Side-chain changes in a nanobody against an archaeal AsnC/Lrp protein

The target is an archaeal transcription regulator AsnC/Lrp ligand binding domain-containing protein.

Target sequence: MPLAFLLLNVKPGKEEDVLKALAEIKEVKEAHRVYGVYDTLVKVQADTMENLKSILNNRVKRIENITSVVSLIVTSG

Starting nanobody, numbered sequentially rather than by an antibody scheme: QVQLQESGGGLVQAGGSLRLSCAASGSISSLDGDGWYRQAPGKQREFVAISFHGKIYPAGSVKGRFTISRDNAKNTVYLQMNSLEPEDTAVYYCNVFWGIGEYWGQGTQVTVSA

The predicted pose of the binder on its target:
Amino acid sequence: MPLAFLLLNVKPGKEEDVLKALAEIKEVKEAHRVYGVYDTLVKVQADTMENLKSILNNRVKRIENITSVVSLIVTSG
Amino acid sequence: QVQLQESGGGLVQAGGSLRLSCAASGSISSLDGDGWYRQAPGKQREFVAISFHGKIYPAGSVKGRFTISRDNAKNTVYLQMNSLEPEDTAVYYCNVFWGIGEYWGQGTQVTVSA
Repeated sequence: MPLAFLLLNVKPGKEEDVLKALAEIKEVKEAHRVYGVYDTLVKVQADTMENLKSILNNRVKRIENITSVVSLIVTSG
Repeated sequence: QVQLQESGGGLVQAGGSLRLSCAASGSISSLDGDGWYRQAPGKQREFVAISFHGKIYPAGSVKGRFTISRDNAKNTVYLQMNSLEPEDTAVYYCNVFWGIGEYWGQGTQVTVSA
């Protein structure tokens, strides 16, 4: 199944609001707090690459209080 | 397709270090990423760290104590664990990502005694 990781930064104090919004998306499989430049790592899996990209662009990236997003899409050679 | 075998676990005293190895059955030079998770008895599997295209993203709970590296010539990824605490006791699993797939090892036990 197509897989991506998202690296997020979230507005301070809004971390739970973002986690709740992520939990409503079935393709979001995991969300973790991480140490470093980003504060959150999200694992997303979908049935097709097209659906994966739609989830990223039309659902996750539209969540309020996310201040930055980097997408790490798992691709095959 | 790809088979993974962890090794290097064992018993260690608090404050000690271990390096876990995850040997792949094939070339890993084209991997997008690799990661480590752990599961303590009676708990859910917990994220430890991932590496993606040469950058490492560790869990907040392990912060600066654990790091990931790999040796493409040996088809092996490593988890270096330093300053171990009893709370780090768990079965540790490696995984790798490439293609449309995600592949998992069978796990290796790490026990940290007080």

All structures and binding outcomes here were predicted by computer, not measured.

The first variant, E102Y in CDR3, ranked far worse than the starting nanobody, which remained the working design. Binder Glu102 had formed a salt bridge with target Lys43, which a neutral tyrosine cannot replace. That loss was a plausible cause, although the variant could not be placed reliably on the target.

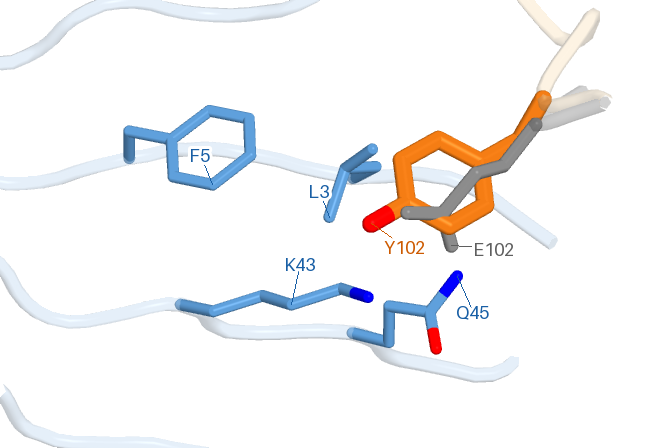
E102Y laid onto the earlier pose, with the old side chain gray, the new one orange, and target Leu3, Phe5, Lys43 and Gln45 blue. Dashes in these pictures mark polar contacts in a single prediction; the description keeps to bonds found in a majority of the models.

I100Y, also in CDR3, ranked better and was carried forward. Ile100 had made a backbone hydrogen bond with target Met1. The tyrosine instead rested against target Met49 and Thr75, while binder Trp98 gained contact with target Ser76. The larger ring probably reached surface that isoleucine had left uncovered.

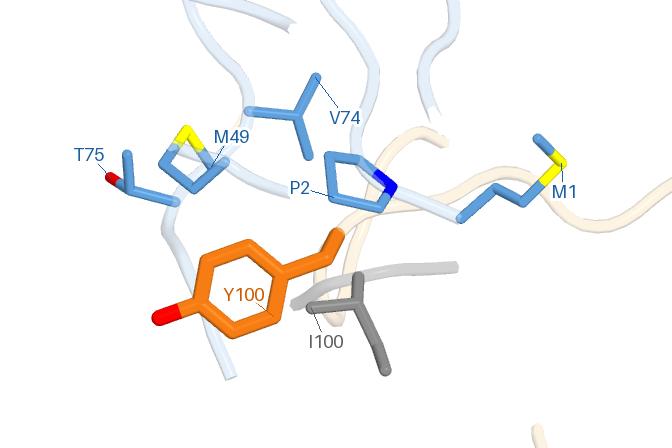
I100Y beside target Met1, Pro2, Met49, Val74 and Thr75.

With F97L in CDR3, the modelled interaction got weaker, so Phe97 stayed. Leucine still touched target Phe5 and Val74, but binder Tyr37 lost its packing against target Glu30. A flat ring may have fitted these hydrophobic strand residues better than a branched chain.

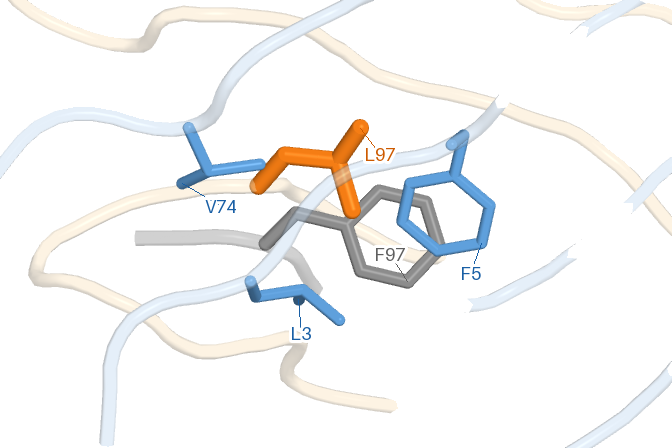
F97L with target Leu3, Phe5 and Val74.

A59W in CDR2 ranked worse and was dropped. Alanine had only grazed target Arg33, Val34 and Tyr35, and the much larger tryptophan merely brushed the first two. Elsewhere, the binder traded hydrogen bonds to target Ser76 for new ones to Thr75. The added bulk apparently found no pocket to fill.

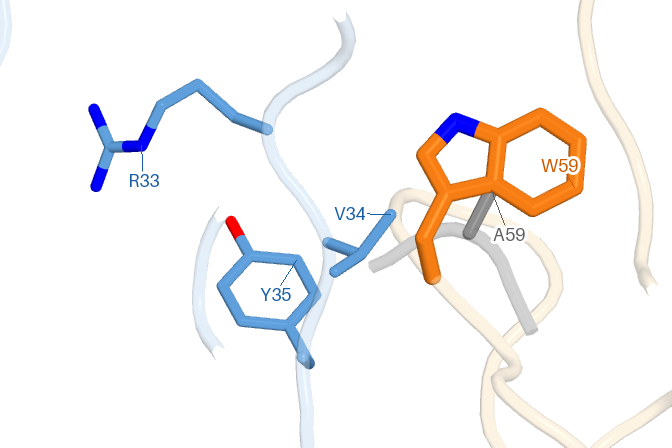
A59W near target Arg33, Val34 and Tyr35.

The CDR2 substitution I50K ranked far worse and was discarded. Ile50 had sat against target Phe5 and Leu41, whereas the lysine variant had no dependable predicted placement. Burying a charge against such greasy side chains is costly, which likely explained the result.

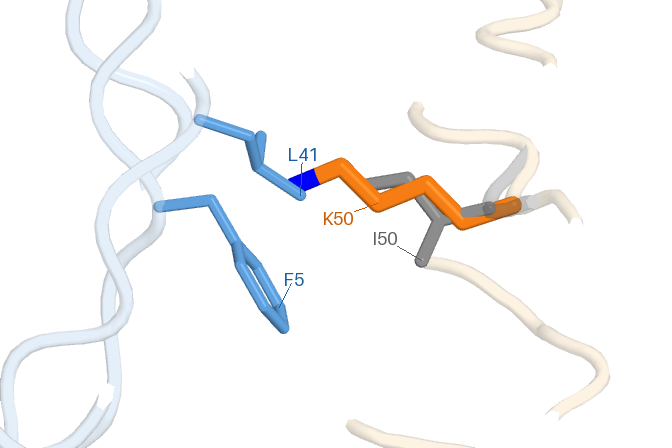
I50K superimposed on the earlier pose, with target Phe5 and Leu41.

Combining P58S in CDR2 with F97A made the modelled interaction much weaker, and neither was kept. Ser58 lost proline's backbone hydrogen bond to target Tyr35, and Ala97 still reached target Val74 but no longer Phe5. Binder Tyr100 also came away from target Met49 and Thr75. With both sites disturbed, this variant alone could not apportion the damage.

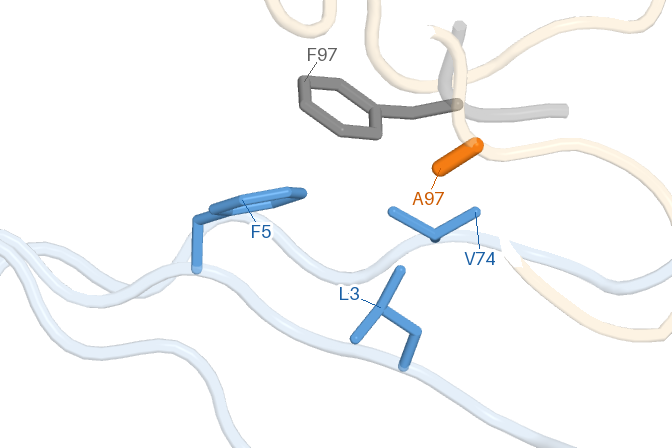
F97A with target Leu3, Phe5 and Val74.

I50V left the ranking essentially unchanged, and the working design retained isoleucine. The shorter valine held on to target Leu41 but lost Phe5, while hydrogen bonds elsewhere moved from target Ser76 to Thr75. Taken with the lysine result, this suggested that staying hydrophobic mattered more here than exact size.

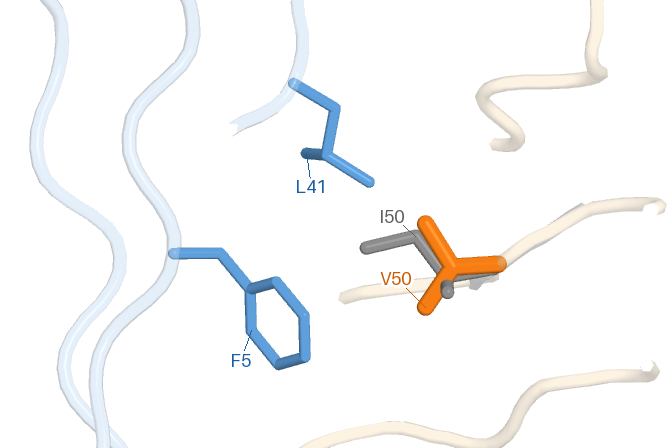
I50V next to target Phe5 and Leu41.

G101L in CDR3 weakened the modelled interaction and was set aside. Glycine had lain at the fringe of target Met1, Leu3 and Val74, and leucine found no lasting contact. Binder Tyr100 gained target Met1, but Ser30 and Asp32 in CDR1 lost hydrogen bonds to the target's Thr75–Ser76 stretch. A side chain here may have changed how the loops sat.

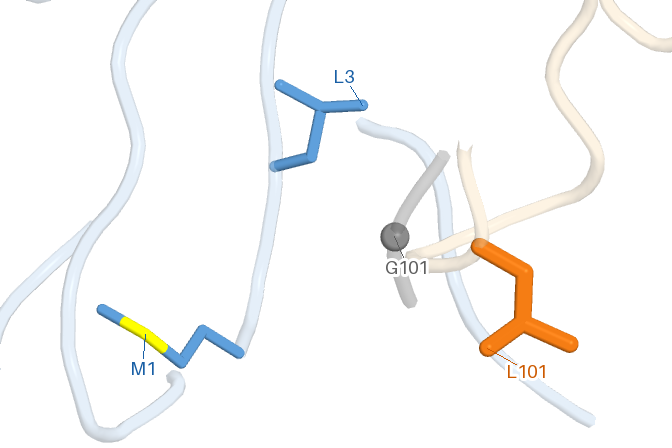
G101L near target Met1 and Leu3.

On its own, P58S ranked worse and was not adopted. Serine preserved the backbone hydrogen bond to target Tyr35 this time, so the contacts did not explain the decline.

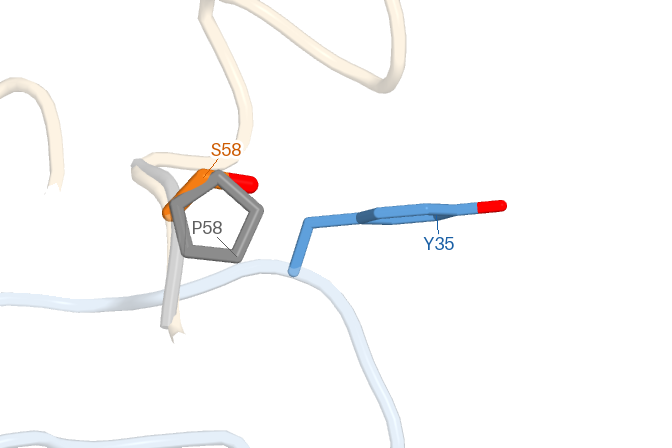
P58S beside target Tyr35.

G101A ranked worse too, leaving glycine in place. Alanine made no stable contact, and although binder Tyr100 picked up target Met1, Pro2 and Ser76, the same CDR1 hydrogen bonds disappeared as with leucine. Since even a methyl group was unfavorable, the loop may have depended on glycine's small size or backbone freedom.

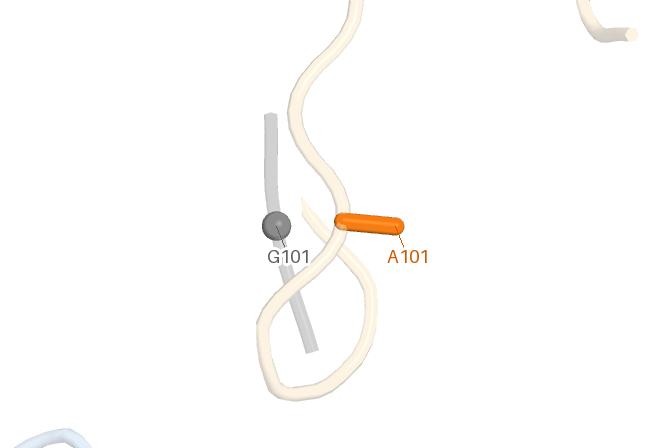
G101A with the old binder laid onto the new pose and no target residue close enough to draw.

The CDR3 pair W98H and E102Y ranked far worse and was rejected. Trp98 had touched target Ser76, and Glu102 had contacted target Leu3 as well as pairing with Lys43. No trustworthy arrangement of the new complex emerged. E102Y had already been very damaging alone, so little could be concluded about the histidine.

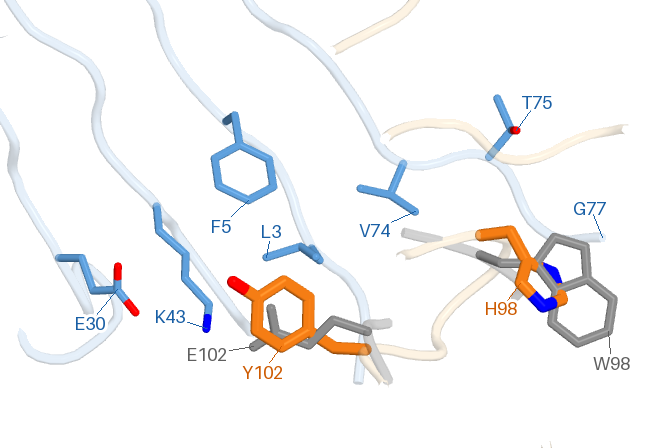
W98H and E102Y with target residues including Leu3, Phe5, Glu30, Lys43 and Val74.

P58A strengthened the modelled interaction and entered the working design. Alanine kept the backbone hydrogen bond to target Tyr35 and also nestled against that loop residue. Serine had kept the same bond yet ranked worse, so simply removing proline's ring was not enough. A small nonpolar side chain seemed to suit the aromatic neighbor better than a hydroxyl.

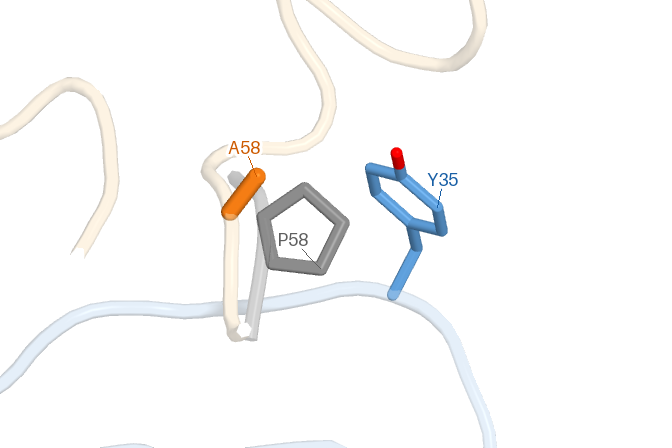
P58A beside target Tyr35.

A58Q together with Y100F ranked far worse, and both were dropped. Gln58 retained the backbone bond to target Tyr35 but lost alanine's close fit against it, and binder Ile50 lost contact with target Leu41. Phe100 met target Met49 and Thr75 just as tyrosine had. The visible losses were in CDR2, but a cost from removing the tyrosine hydroxyl could not be excluded.

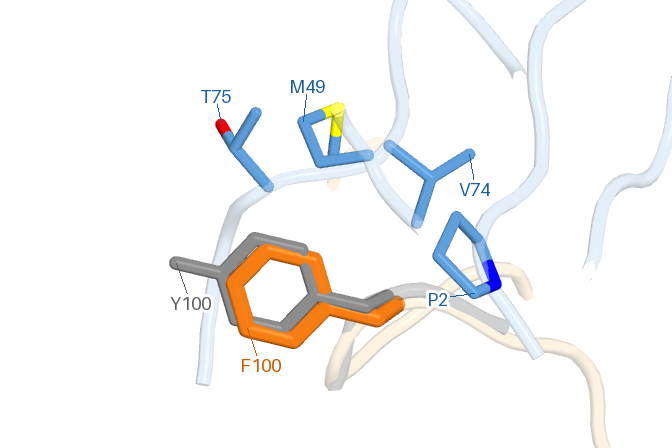
Y100F with target Pro2, Met49, Val74 and Thr75.

The modelled interaction became much weaker with W98R, so tryptophan stayed. Its ring had lain against target Ser76 and Gly77, at the end of the chain, whereas arginine found no consistent partner. CDR1 hydrogen bonds to target Thr75 and Ser76 also went. A flexible, charged side chain was probably a poor replacement for a broad ring that supported this region.

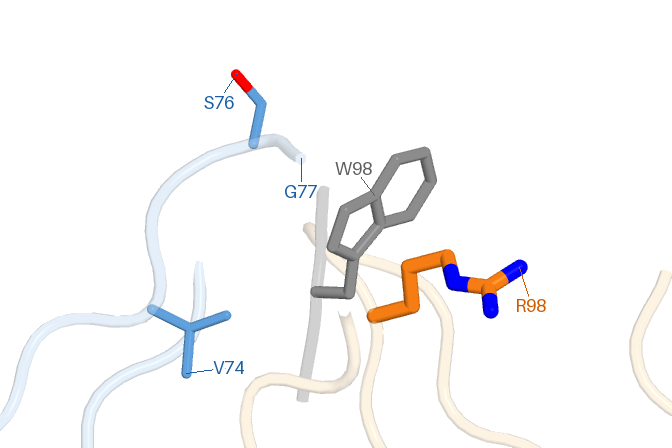
W98R near target Val74, Ser76 and Gly77.

F52I in CDR2 ranked worse and was not carried forward. Phenylalanine had spanned target Phe5, Leu72 and Val74. Isoleucine no longer reached Val74, and CDR1 again lost hydrogen bonds to target Thr75 and Ser76. Hydrophobicity alone appeared insufficient without the ring's reach across the strands.

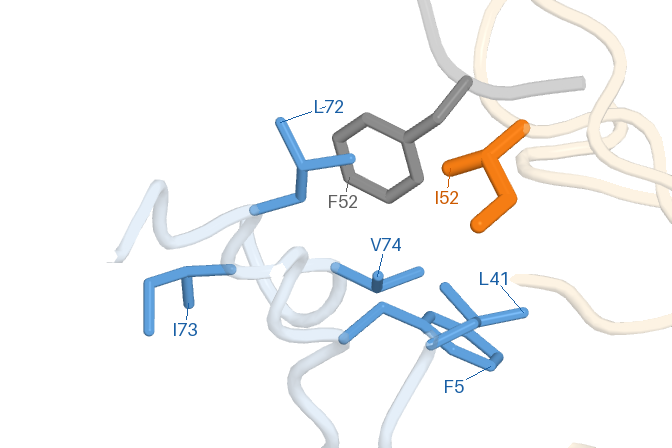
F52I with target Phe5, Leu41, Leu72, Ile73 and Val74.

A variant carrying Y57V in CDR2 and Y100W ranked better and became the working design. Tyr57 had touched target Leu7 and Leu72. Valine kept Leu7 and added Val34 and Leu41, while binder Lys55 settled against target Leu7 and Leu72.

Trp100 kept target Met49 and gave up Thr75, but spread over Met1, Pro2, Val74, Ser76 and Gly77, hydrogen bonding to the backbone of Val74 and Ser76. An indole offers both a wide surface and a hydrogen bond donor, which may have suited this meeting point of the target's two ends. The gain came despite lost CDR1 hydrogen bonds, and neither substitution was tested alone, so the credit belonged to the pair.

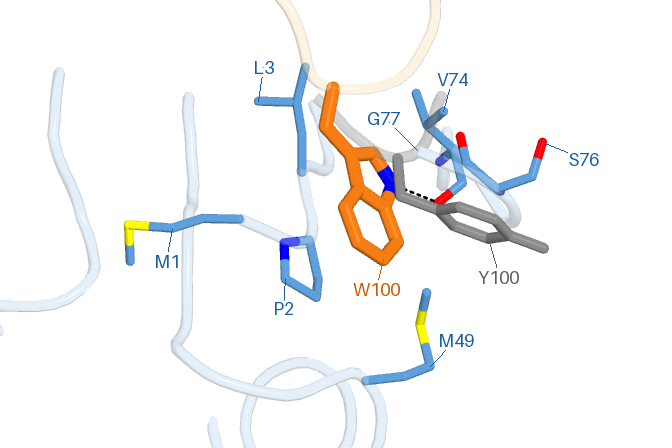
Y100W among target Met1, Pro2, Leu3, Met49, Val74, Ser76 and Gly77.

F97Y made the modelled interaction stronger and was kept. The ring still lay against target Leu3 and Phe5, and the tyrosine now also touched and hydrogen bonded to target Lys43. Unlike leucine or alanine, it preserved the aromatic surface while offering a hydroxyl to a polar neighbor, the likely source of the gain.

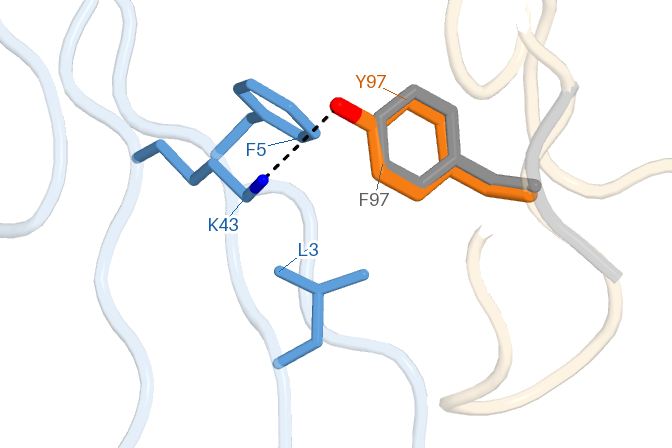
F97Y with target Leu3, Phe5 and Lys43.

D32H in CDR1, combined with F52I, ranked worse, and the working design was left as it was. The binder's new His32 maintained aspartate's contact with target Val74 and added a hydrogen bond to the backbone of Thr75. Ile52 kept target Phe5 and Leu72 but lost Leu3 and Val74. This echoed the earlier F52I result, leaving the histidine's own effect unresolved.

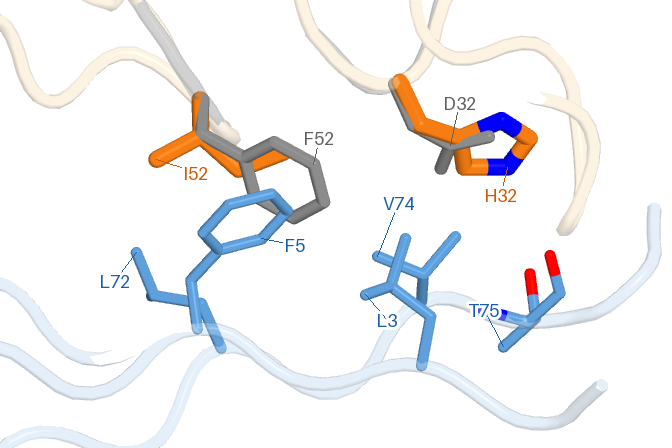
D32H and F52I with target Leu3, Phe5, Leu72, Val74 and Thr75.

The best design overall carried Y57V, P58A, F97Y and I100W. It ranked far better than the starting nanobody, and its interface was predicted with confidence.

Final sequence: QVQLQESGGGLVQAGGSLRLSCAASGSISSLDGDGWYRQAPGKQREFVAISFHGKIVAAGSVKGRFTISRDNAKNTVYLQMNSLEPEDTAVYYCNVYWGWGEYWGQGTQVTVSA

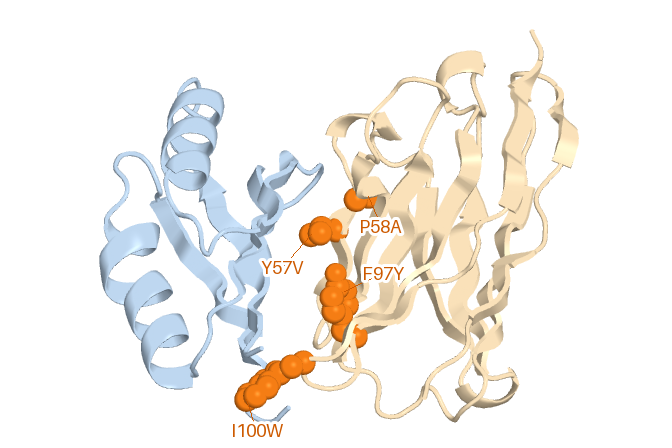
The final complex, with the target pale blue, the binder pale orange and the side chains changed from the start as orange spheres.

For this target, the predictions favored hydrophobic cover over the strand residues Leu3, Phe5, Leu7, Leu41, Leu72 and Val74. On the binder, that meant aromatic rings at 52 and 97 and isoleucine or valine at 50. Tyrosine did best at 97, where it joined Glu102 in engaging target Lys43. Val57 and Trp100 were favored as a pair, one on the strands and the other across the target's chain ends, with Trp98 and Gly101 best left alone. Alanine was preferred at 58, whose backbone bonded to target Tyr35. The binder's framework also contributed contacts that were never varied: Tyr37 with target Glu30, Phe47 with target His32 and Leu41, Gly60 with target Arg33, and Lys63 with target Tyr35.

The predictions disfavored a positive charge at binder position 50 or 98, aliphatic replacements for the rings at 52 and 97, serine at 58, tryptophan at 59, even a small side chain at 101, and exchanging the acid at 102 for tyrosine.